# Shaping a minibinder against a PhnB-like protein

A histidine lay in one strand of the binding site, a polar ring with a methionine beside it and a tryptophan close by. It belonged to the target, a bacterial PhnB-like domain-containing protein. The binder was a 79-residue helical miniprotein whose second helix ran across this site.

Target sequence: MKLVTNLVFKGECRQAFEFYAKVLGGKLNGMFTFAEAPGDMPIDPSFKDKIMHAWLDVGDQSLMGCDAPPGYQENMGGFSATYHSQDAAETKRVFEALSEGGKVTMPFNATFWSPGFGMFTDRFGTPWMVNTIPRDQR

Starting binder sequence: GREHLVRVAAGMTDEQVEELYEQFFLKLVRFGLMRLKKEGIPLSERAVERVVRRAERAIRRLRREVRPARRRYRALGLQ

The predicted pose of the binder on its target:
Amino acid sequence: MKLVTNLVFKGECRQAFEFYAKVLGGKLNGMFTFAEAPGDMPIDPSFKDKIMHAWLDVGDQSLMGCDAPPGYQENMGGFSATYHSQDAAETKRVFEALSEGGKVTMPFNATFWSPGFGMFTDRFGTPWMVNTIPRDQR
Amino acid sequence: GREHLVRVAAGMTDEQVEELYEQFFLKLVRFGLMRLKKEGIPLSERAVERVVRRAERAIRRLRREVRPARRRYRALGLQ
Repeated sequence: MKLVTNLVFKGECRQAFEFYAKVLGGKLNGMFTFAEAPGDMPIDPSFKDKIMHAWLDVGDQSLMGCDAPPGYQENMGGFSATYHSQDAAETKRVFEALSEGGKVTMPFNATFWSPGFGMFTDRFGTPWMVNTIPRDQR
Repeated sequence: GREHLVRVAAGMTDEQVEELYEQFFLKLVRFGLMRLKKEGIPLSERAVERVVRRAERAIRRLRREVRPARRRYRALGLQ
């Protein structure tokens, strides 16, 4: 079995996943609307082009997403997606790119346990942490 | 229509397409149950079973739509 997070947006899943693919260097395996999904589900015409299923691969890991129809929409919270890398230039780049237009909750800086760490909610409402993995000092 | 979905699925590996079917099934069930709740229909075993059976039929139909496209894709050597 796999463990994969499904992010639920309020109508911006396409824009979010296209952005994540660009910044993280990932591959969109699929991006499918409610209009093209299988089944007999009645769809509000204003929501037919919103995303029922998005599937992004980043390396050997995946992230999935969809848009919640009106009446089911909620703000994201209580979790973080975390980007880790030993490459300090890459973590800084990813933090700056993903946080653009969002709300930085902890500016990207060295800490007592990491040479670069920061926290933010991106412009689509996804909460993130970006962390530079320190060199092994043992 | 489903032309875009079928075209994308035709180019997937066997593992990828089975995961796609699973994810669509789960989302059809999730949205079906959410609709019952919004309409005030109790989530009895019978009501849940109906939602699941509808999702299963939808996925079987999707497999039948995708299978010929996958055979064509493989026949053209586009792996």

All structures were modelled, and every verdict on binding came from a prediction about the interface, not a measurement. Each variant was made from, and compared with, the best design up to that point, called the working design.

## The rim of the site

The replacement E19Y, in binder helix 2, left predicted affinity about the same. The glutamate had formed a salt bridge with target K2 and touched target W55 and M64. Tyrosine lay against the same residues without the charge pair, so its ring may have made up for the lost attraction. The working design kept E19.

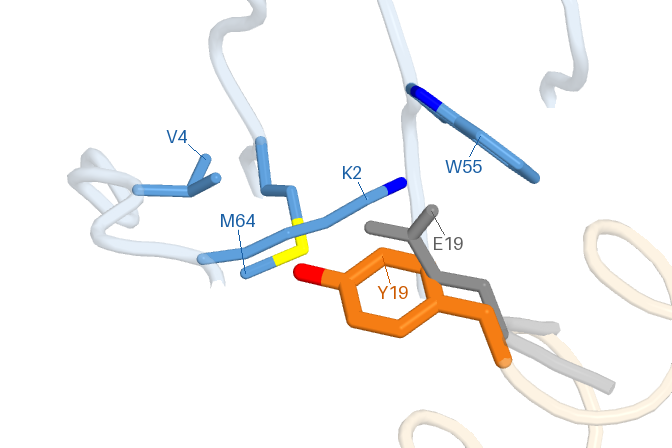
E19Y is shown with the old side chain in gray, the new one in orange, and target K2, W55 and M64 in blue. Dashes in these pictures mark polar contacts in a single prediction; the text follows the consensus of the predictions, so the two can differ.

R2E, in the binder's amino-terminal loop, was expected to reduce affinity. Arginine had rested against target E36 and hydrogen-bonded to the backbone of target A37, whereas glutamate found no lasting partner. Binder G1 gained a backbone hydrogen bond to target E36, and binder Q16 left target W55. Repulsion between the glutamates was a plausible cause, and R2 stayed.

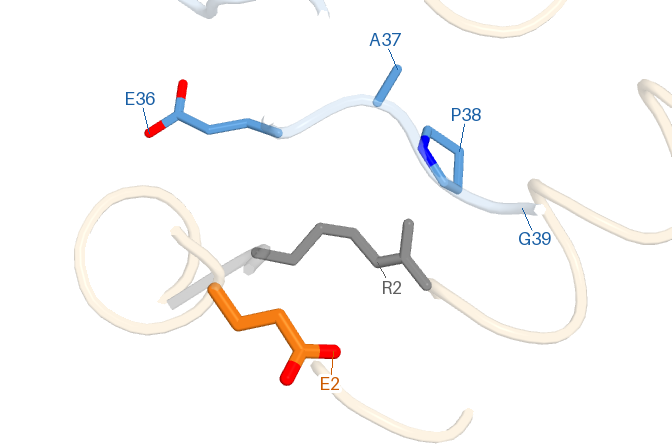
R2E is shown beside target E36, A37 and P38.

K38H, at the far end of helix 2, made little difference to the calculation and was not kept. Histidine preserved the lysine's contact with target Y72 and also reached target G71. Elsewhere, binder Q16 parted from target W55, and binder K27 lost its contact with target M52 and its hydrogen bond to the target G65 backbone.

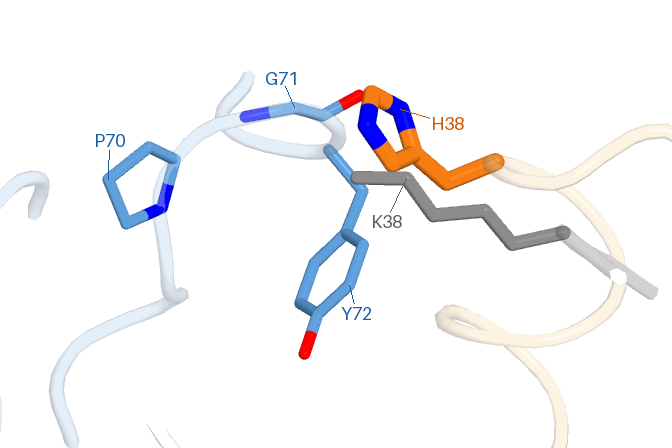
K38H is shown near target P70, G71 and Y72.

R35Y, a turn earlier in the same helix, was expected to enhance affinity. Both side chains touched target P42, so the contacts alone did not explain the gain. Aromatic rings often stack well on proline, which may have suited tyrosine to this loop. Y35 entered the working design.

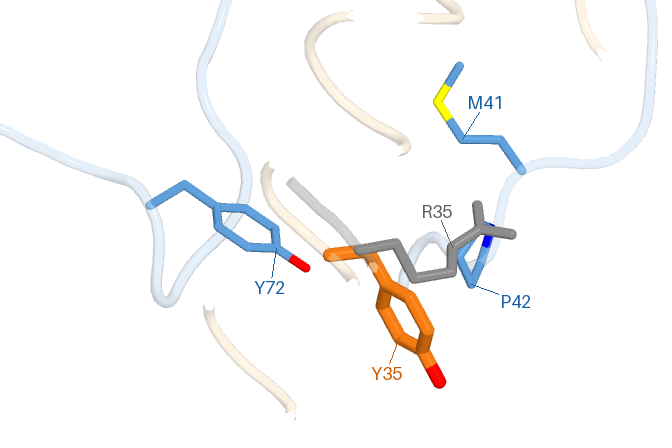
R35Y is shown with target M41, P42 and Y72.

## Around target F32

L20F, in helix 2, was strongly disfavored by the calculation. Leucine had nestled against target F32 and W55, but with phenylalanine the binder could not be placed reliably on the target. Because both side chains are hydrophobic, size or shape was the likelier difficulty. L20 was retained.

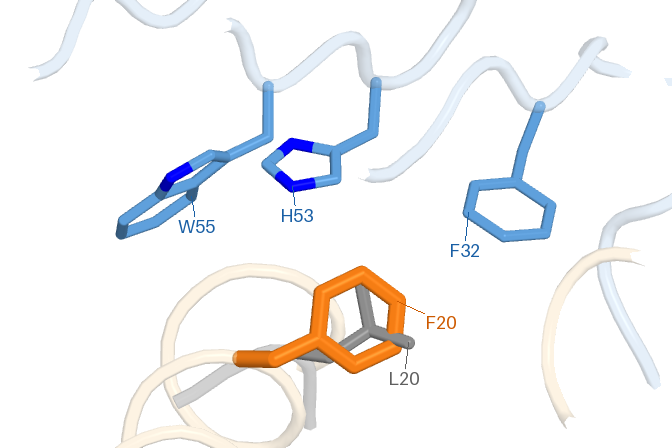
L20F is shown with target F32, H53 and W55.

With L5I, in helix 1, predicted binding was essentially unchanged. Isoleucine met target F32 as leucine had, although binder L20 slipped away from that ring. The position appeared to accept either branching pattern, and the working design kept its leucine.

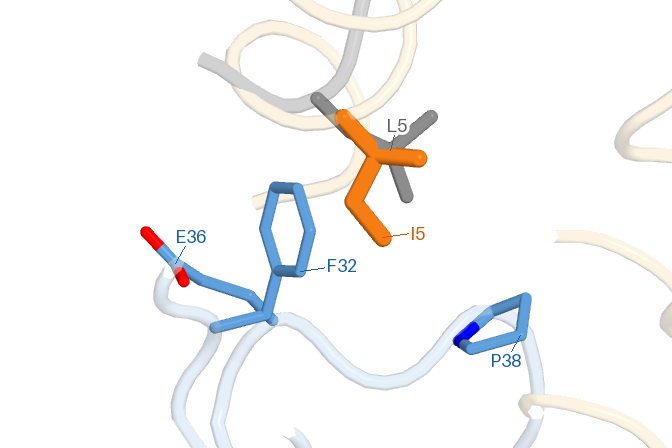
L5I is shown near target F32, E36 and P38.

## The strands at target N6 and H53

K27F, in the middle of helix 2, gave a poorer predicted binder. Lysine had hydrogen-bonded to target N6, H53 and the M52 backbone while lying along target M52 and C66. Phenylalanine made only nonpolar contacts, with target F34, M41 and M52. Binder F31 exchanged target F34 for I43, and binder L5 reached target E36. The new packing apparently did not repay the lost hydrogen bonds, and the variant was set aside.

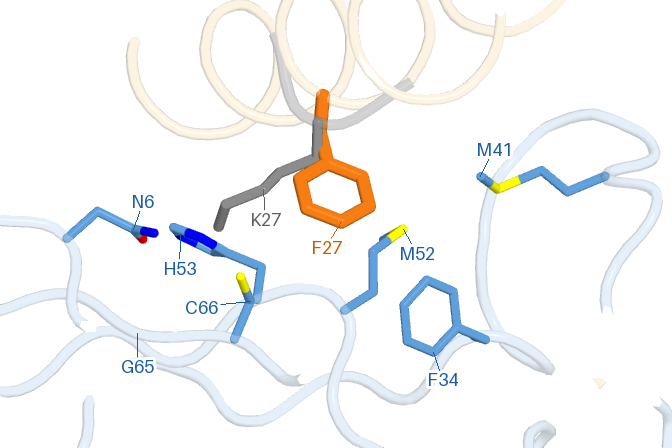
K27F is shown among target N6, F34, M41, M52 and H53.

K27A was disfavored by the calculation and was also dropped. Alanine touched only target M52, which binder F31 now reached as well. A large and a small nonpolar side chain had both fallen short, suggesting that the lysine's value lay in carrying a hydrogen-bond donor to the target's strands.

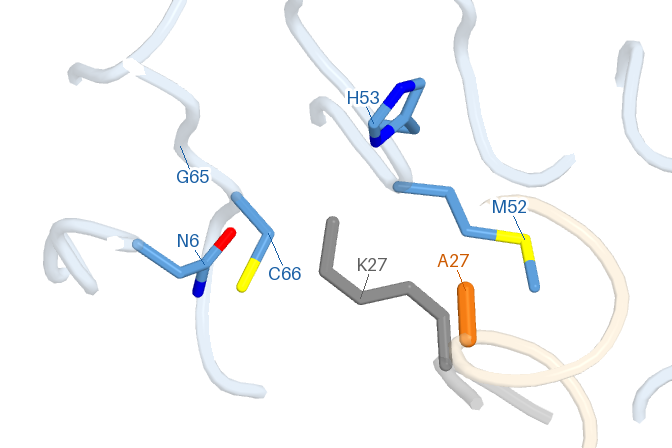
K27A is shown with target N6, M52, H53 and C66.

The pair K27A and L28F, adjacent in helix 2, was expected to reduce affinity. Alanine again touched only target M52. Binder L28 had met target P38 and M41, whereas F28 met target G39, M41 and M52. The larger neighbor did not make up for the missing lysine, although its own effect was not isolated. Neither replacement was kept.

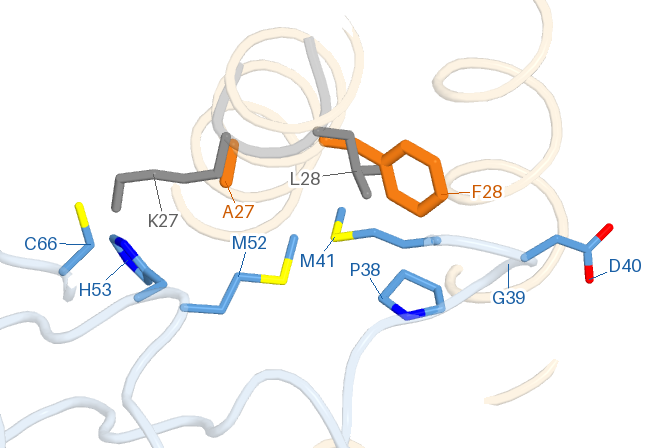
K27A and L28F are shown with target P38, G39, M41, M52 and H53.

## The aromatic patch and the neighboring loop

L20P produced a far poorer predicted binder. Where leucine had touched target F32 and W55, there was now no dependable model of the complex. Proline lacks the backbone amide hydrogen that a helix uses, so it may have distorted helix 2. Together with L20F, the result suggested that leucine's particular shape mattered, and L20 remained.

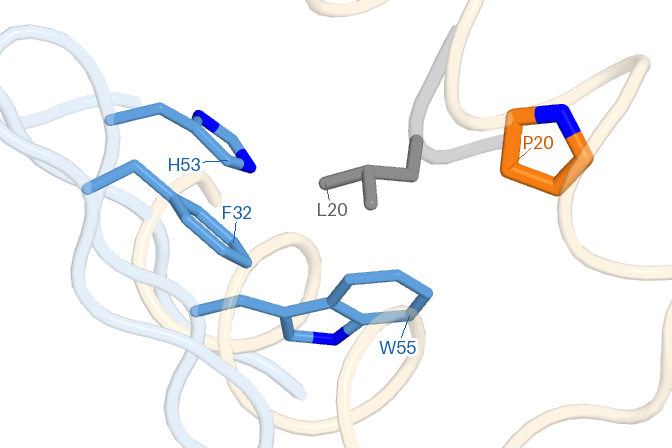
L20P is laid onto the earlier design's pose, beside target F32, H53 and W55.

V8Y, in helix 1, was disfavored by the calculation. Valine had touched only target F32. Tyrosine kept that contact, extended to target N29 and G30, and hydrogen-bonded to the N29 backbone, but binder L20 lost touch with target F32. The bulky ring may have disturbed the packing nearby, and V8 was retained.

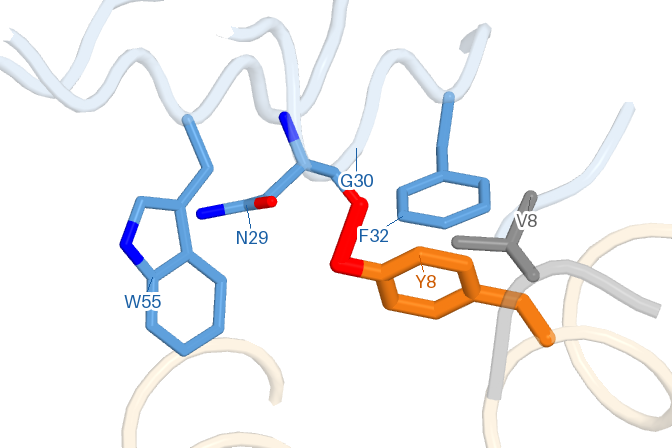
V8Y is shown near target N29, G30 and F32.

L62Y, in helix 3, was expected to reduce affinity. Leucine had leaned on target P38, and tyrosine added contact with target A37 and a hydrogen bond to the target E36 backbone. Binder I59 took over from A58 against target P38, hinting that helix 3 had shifted to fit the ring. As with V8Y, a new hydrogen bond did not ensure a better prediction, and the replacement was discarded.

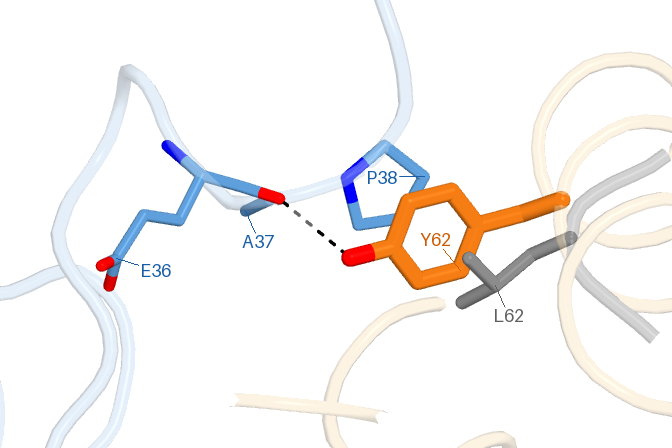
L62Y is shown with target E36, A37 and P38.

## The binder's amino terminus and the middle of helix 2

R2T and F24L, made together, were expected to enhance affinity greatly. In the terminal loop, arginine's hydrogen bond to the target E36 backbone gave way to a threonine contact with target P38. In helix 2, phenylalanine had touched target F32, P38, M52 and H53, while leucine touched only M52 and H53. Binder F31 gained target M52, and binder L20 lost target F32.

The smaller leucine may have let the helix settle more comfortably, but neither replacement was made alone, so the credit could not be divided. Both entered the working design.

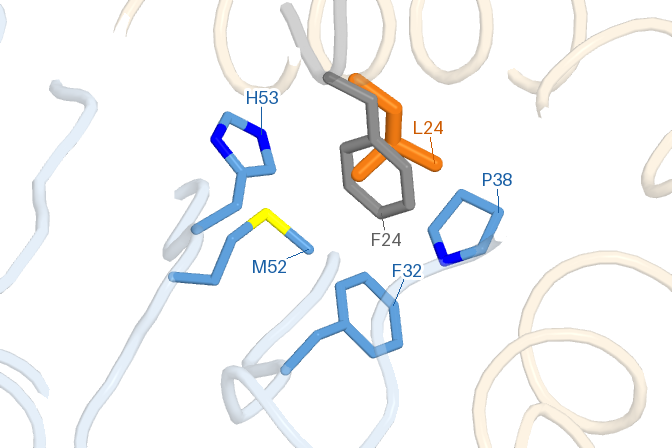
F24L is shown among target F32, P38, M52 and H53.

L26E, in helix 2, was favored by the calculation and carried forward. Neither side chain had a persistent partner on the target, so direct contacts did not explain the result. Elsewhere, binder M12 reached target N29 and binder L28 left target M41. Glutamate may have suited an exposed position on this arginine-rich binder better than leucine did.

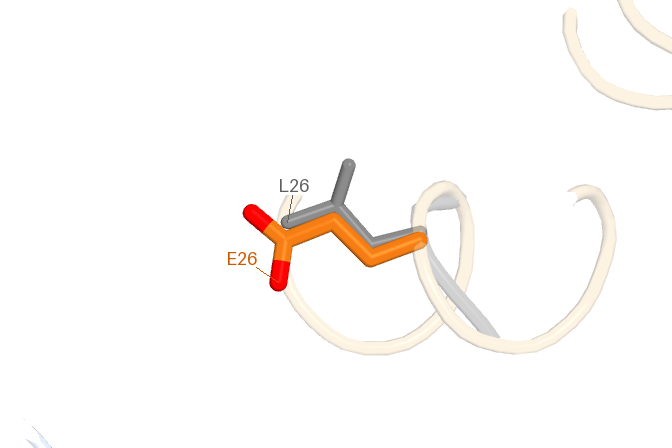
L26E is shown with no target residue close enough to be drawn.

L24E was expected to reduce affinity sharply. Leucine had covered target M52 and H53, and with glutamate no trustworthy bound arrangement emerged. Burying a carboxylate strips it of water, a cost that this part of the site probably could not repay. L24 stayed.

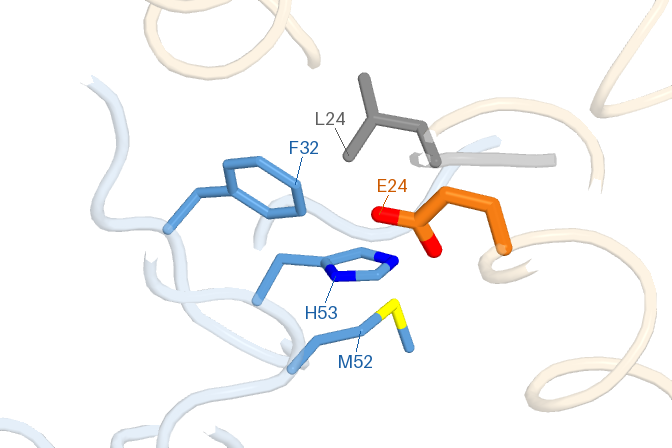
L24E is shown with target F32, M52 and H53.

The combination of L20H and L24S was a much poorer predicted binder and was rejected. The leucines, a helical turn apart, had formed a ridge, with L20 against target W55 and L24 against target M52 and H53. The variant's position on the target was left uncertain. Loss of that nonpolar ridge was a reasonable explanation, though either replacement might have been chiefly responsible.

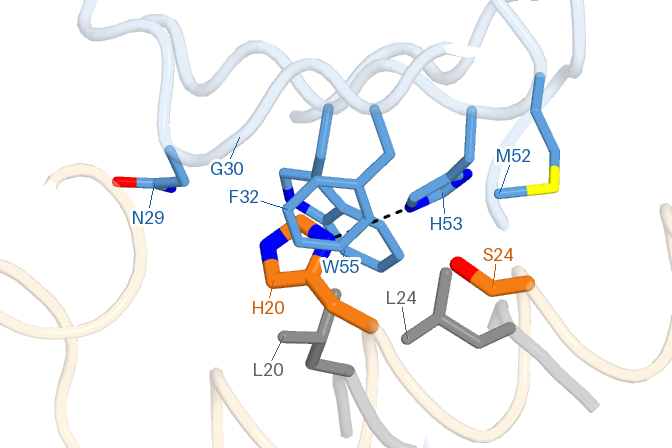
L20H and L24S are shown near target F32, M52, H53 and W55.

## The target segment from E36 to G39

H4D, in helix 1, was heavily disfavored by the calculation. Histidine had lain against target F32 and E36 and hydrogen-bonded to the latter. Aspartate lost those contacts and brought a negative charge close to target E36, while the backbone hydrogen bond between binder G1 and target A35 disappeared. As with R2E, repulsion was a likely contributor. H4 was kept.

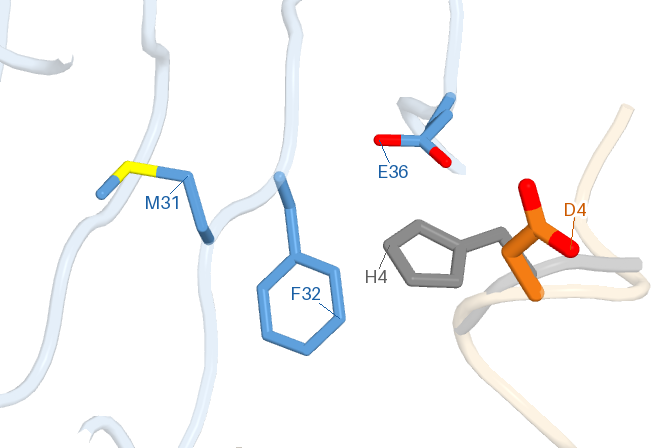
H4D is shown beside target M31, F32 and E36.

T2I, in the terminal loop, was neutral in the calculation. Isoleucine touched target P38 just as threonine had, which suggested that the threonine hydroxyl contributed little. The working design retained T2.

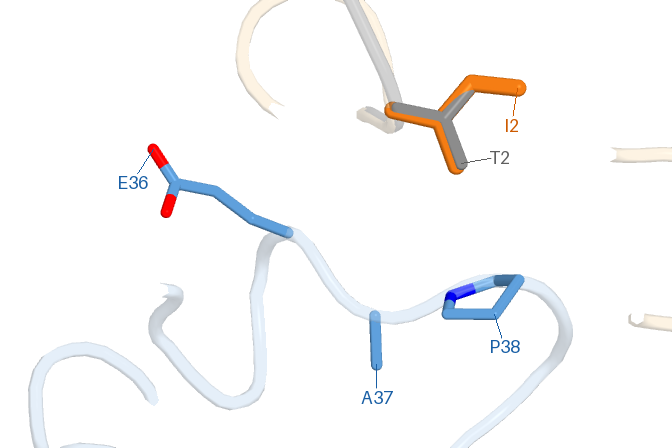
T2I is shown with target E36, A37 and P38.

A58D, in helix 3, left expected affinity about where it was and was not adopted. Aspartate kept the alanine's contact with target P38 and added target G39, while binder L28 regained target M41. The charge may have been tolerated because it could stay partly in water at the edge of the site.

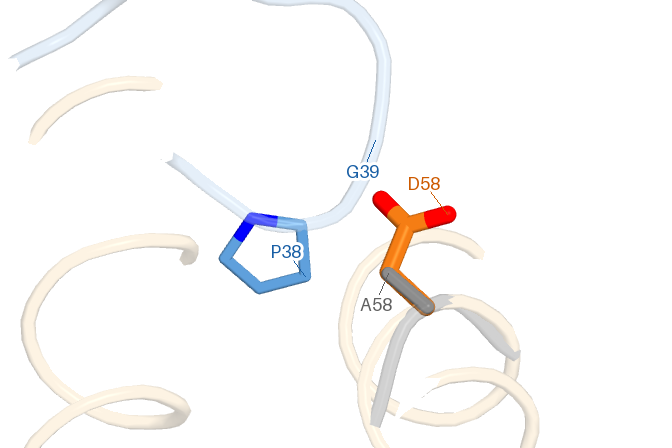
A58D is shown next to target P38 and G39.

## The whole interface

The best design overall carried R2T, F24L, L26E and R35Y. It was a far better predicted binder than the starting design, and its interface was modelled with confidence.

Final binder sequence: GTEHLVRVAAGMTDEQVEELYEQLFEKLVRFGLMYLKKEGIPLSERAVERVVRRAERAIRRLRREVRPARRRYRALGLQ

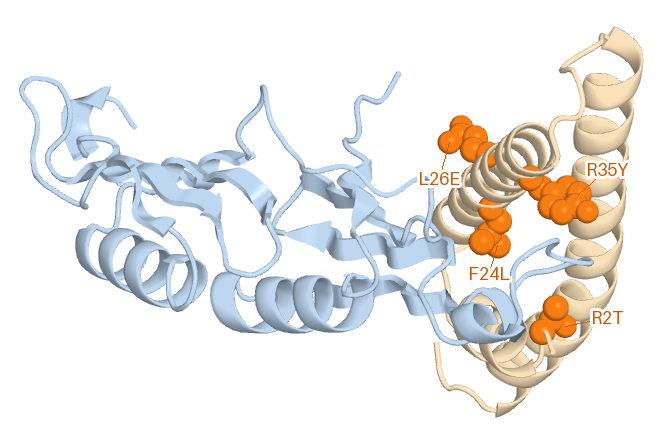
The final complex is shown with the target in pale blue, the binder in pale orange, and the side chains that differ from the start as orange spheres.

The predictions favored an interface carried by binder helix 2, with leucine at position 20 against target W55, leucine at 24 against target M52 and H53, and lysine at 27 hydrogen-bonding to target N6 and H53. Binder F31, never varied, covered target F34, M41, M52 and C66. Tyrosine was preferred to arginine at position 35, beside target P42, and glutamate to leucine at position 26, away from the target.

On the flanks, the favored design had histidine at binder position 4 to pair with target E36, and either threonine or isoleucine at position 2 beside target P38. Aliphatic side chains at positions 5, 8 and 62 met target F32 or P38, while positions 19, 38 and 58 each tolerated the alternative tried.

The calculation disfavored acidic residues at binder positions 2 and 4, near target E36, as well as glutamate at 24 and polar residues at 20 and 24 together. It also disfavored phenylalanine or proline at 20, nonpolar substitutes for K27, and tyrosine at 8 or 62, even though those rings reached more of the target.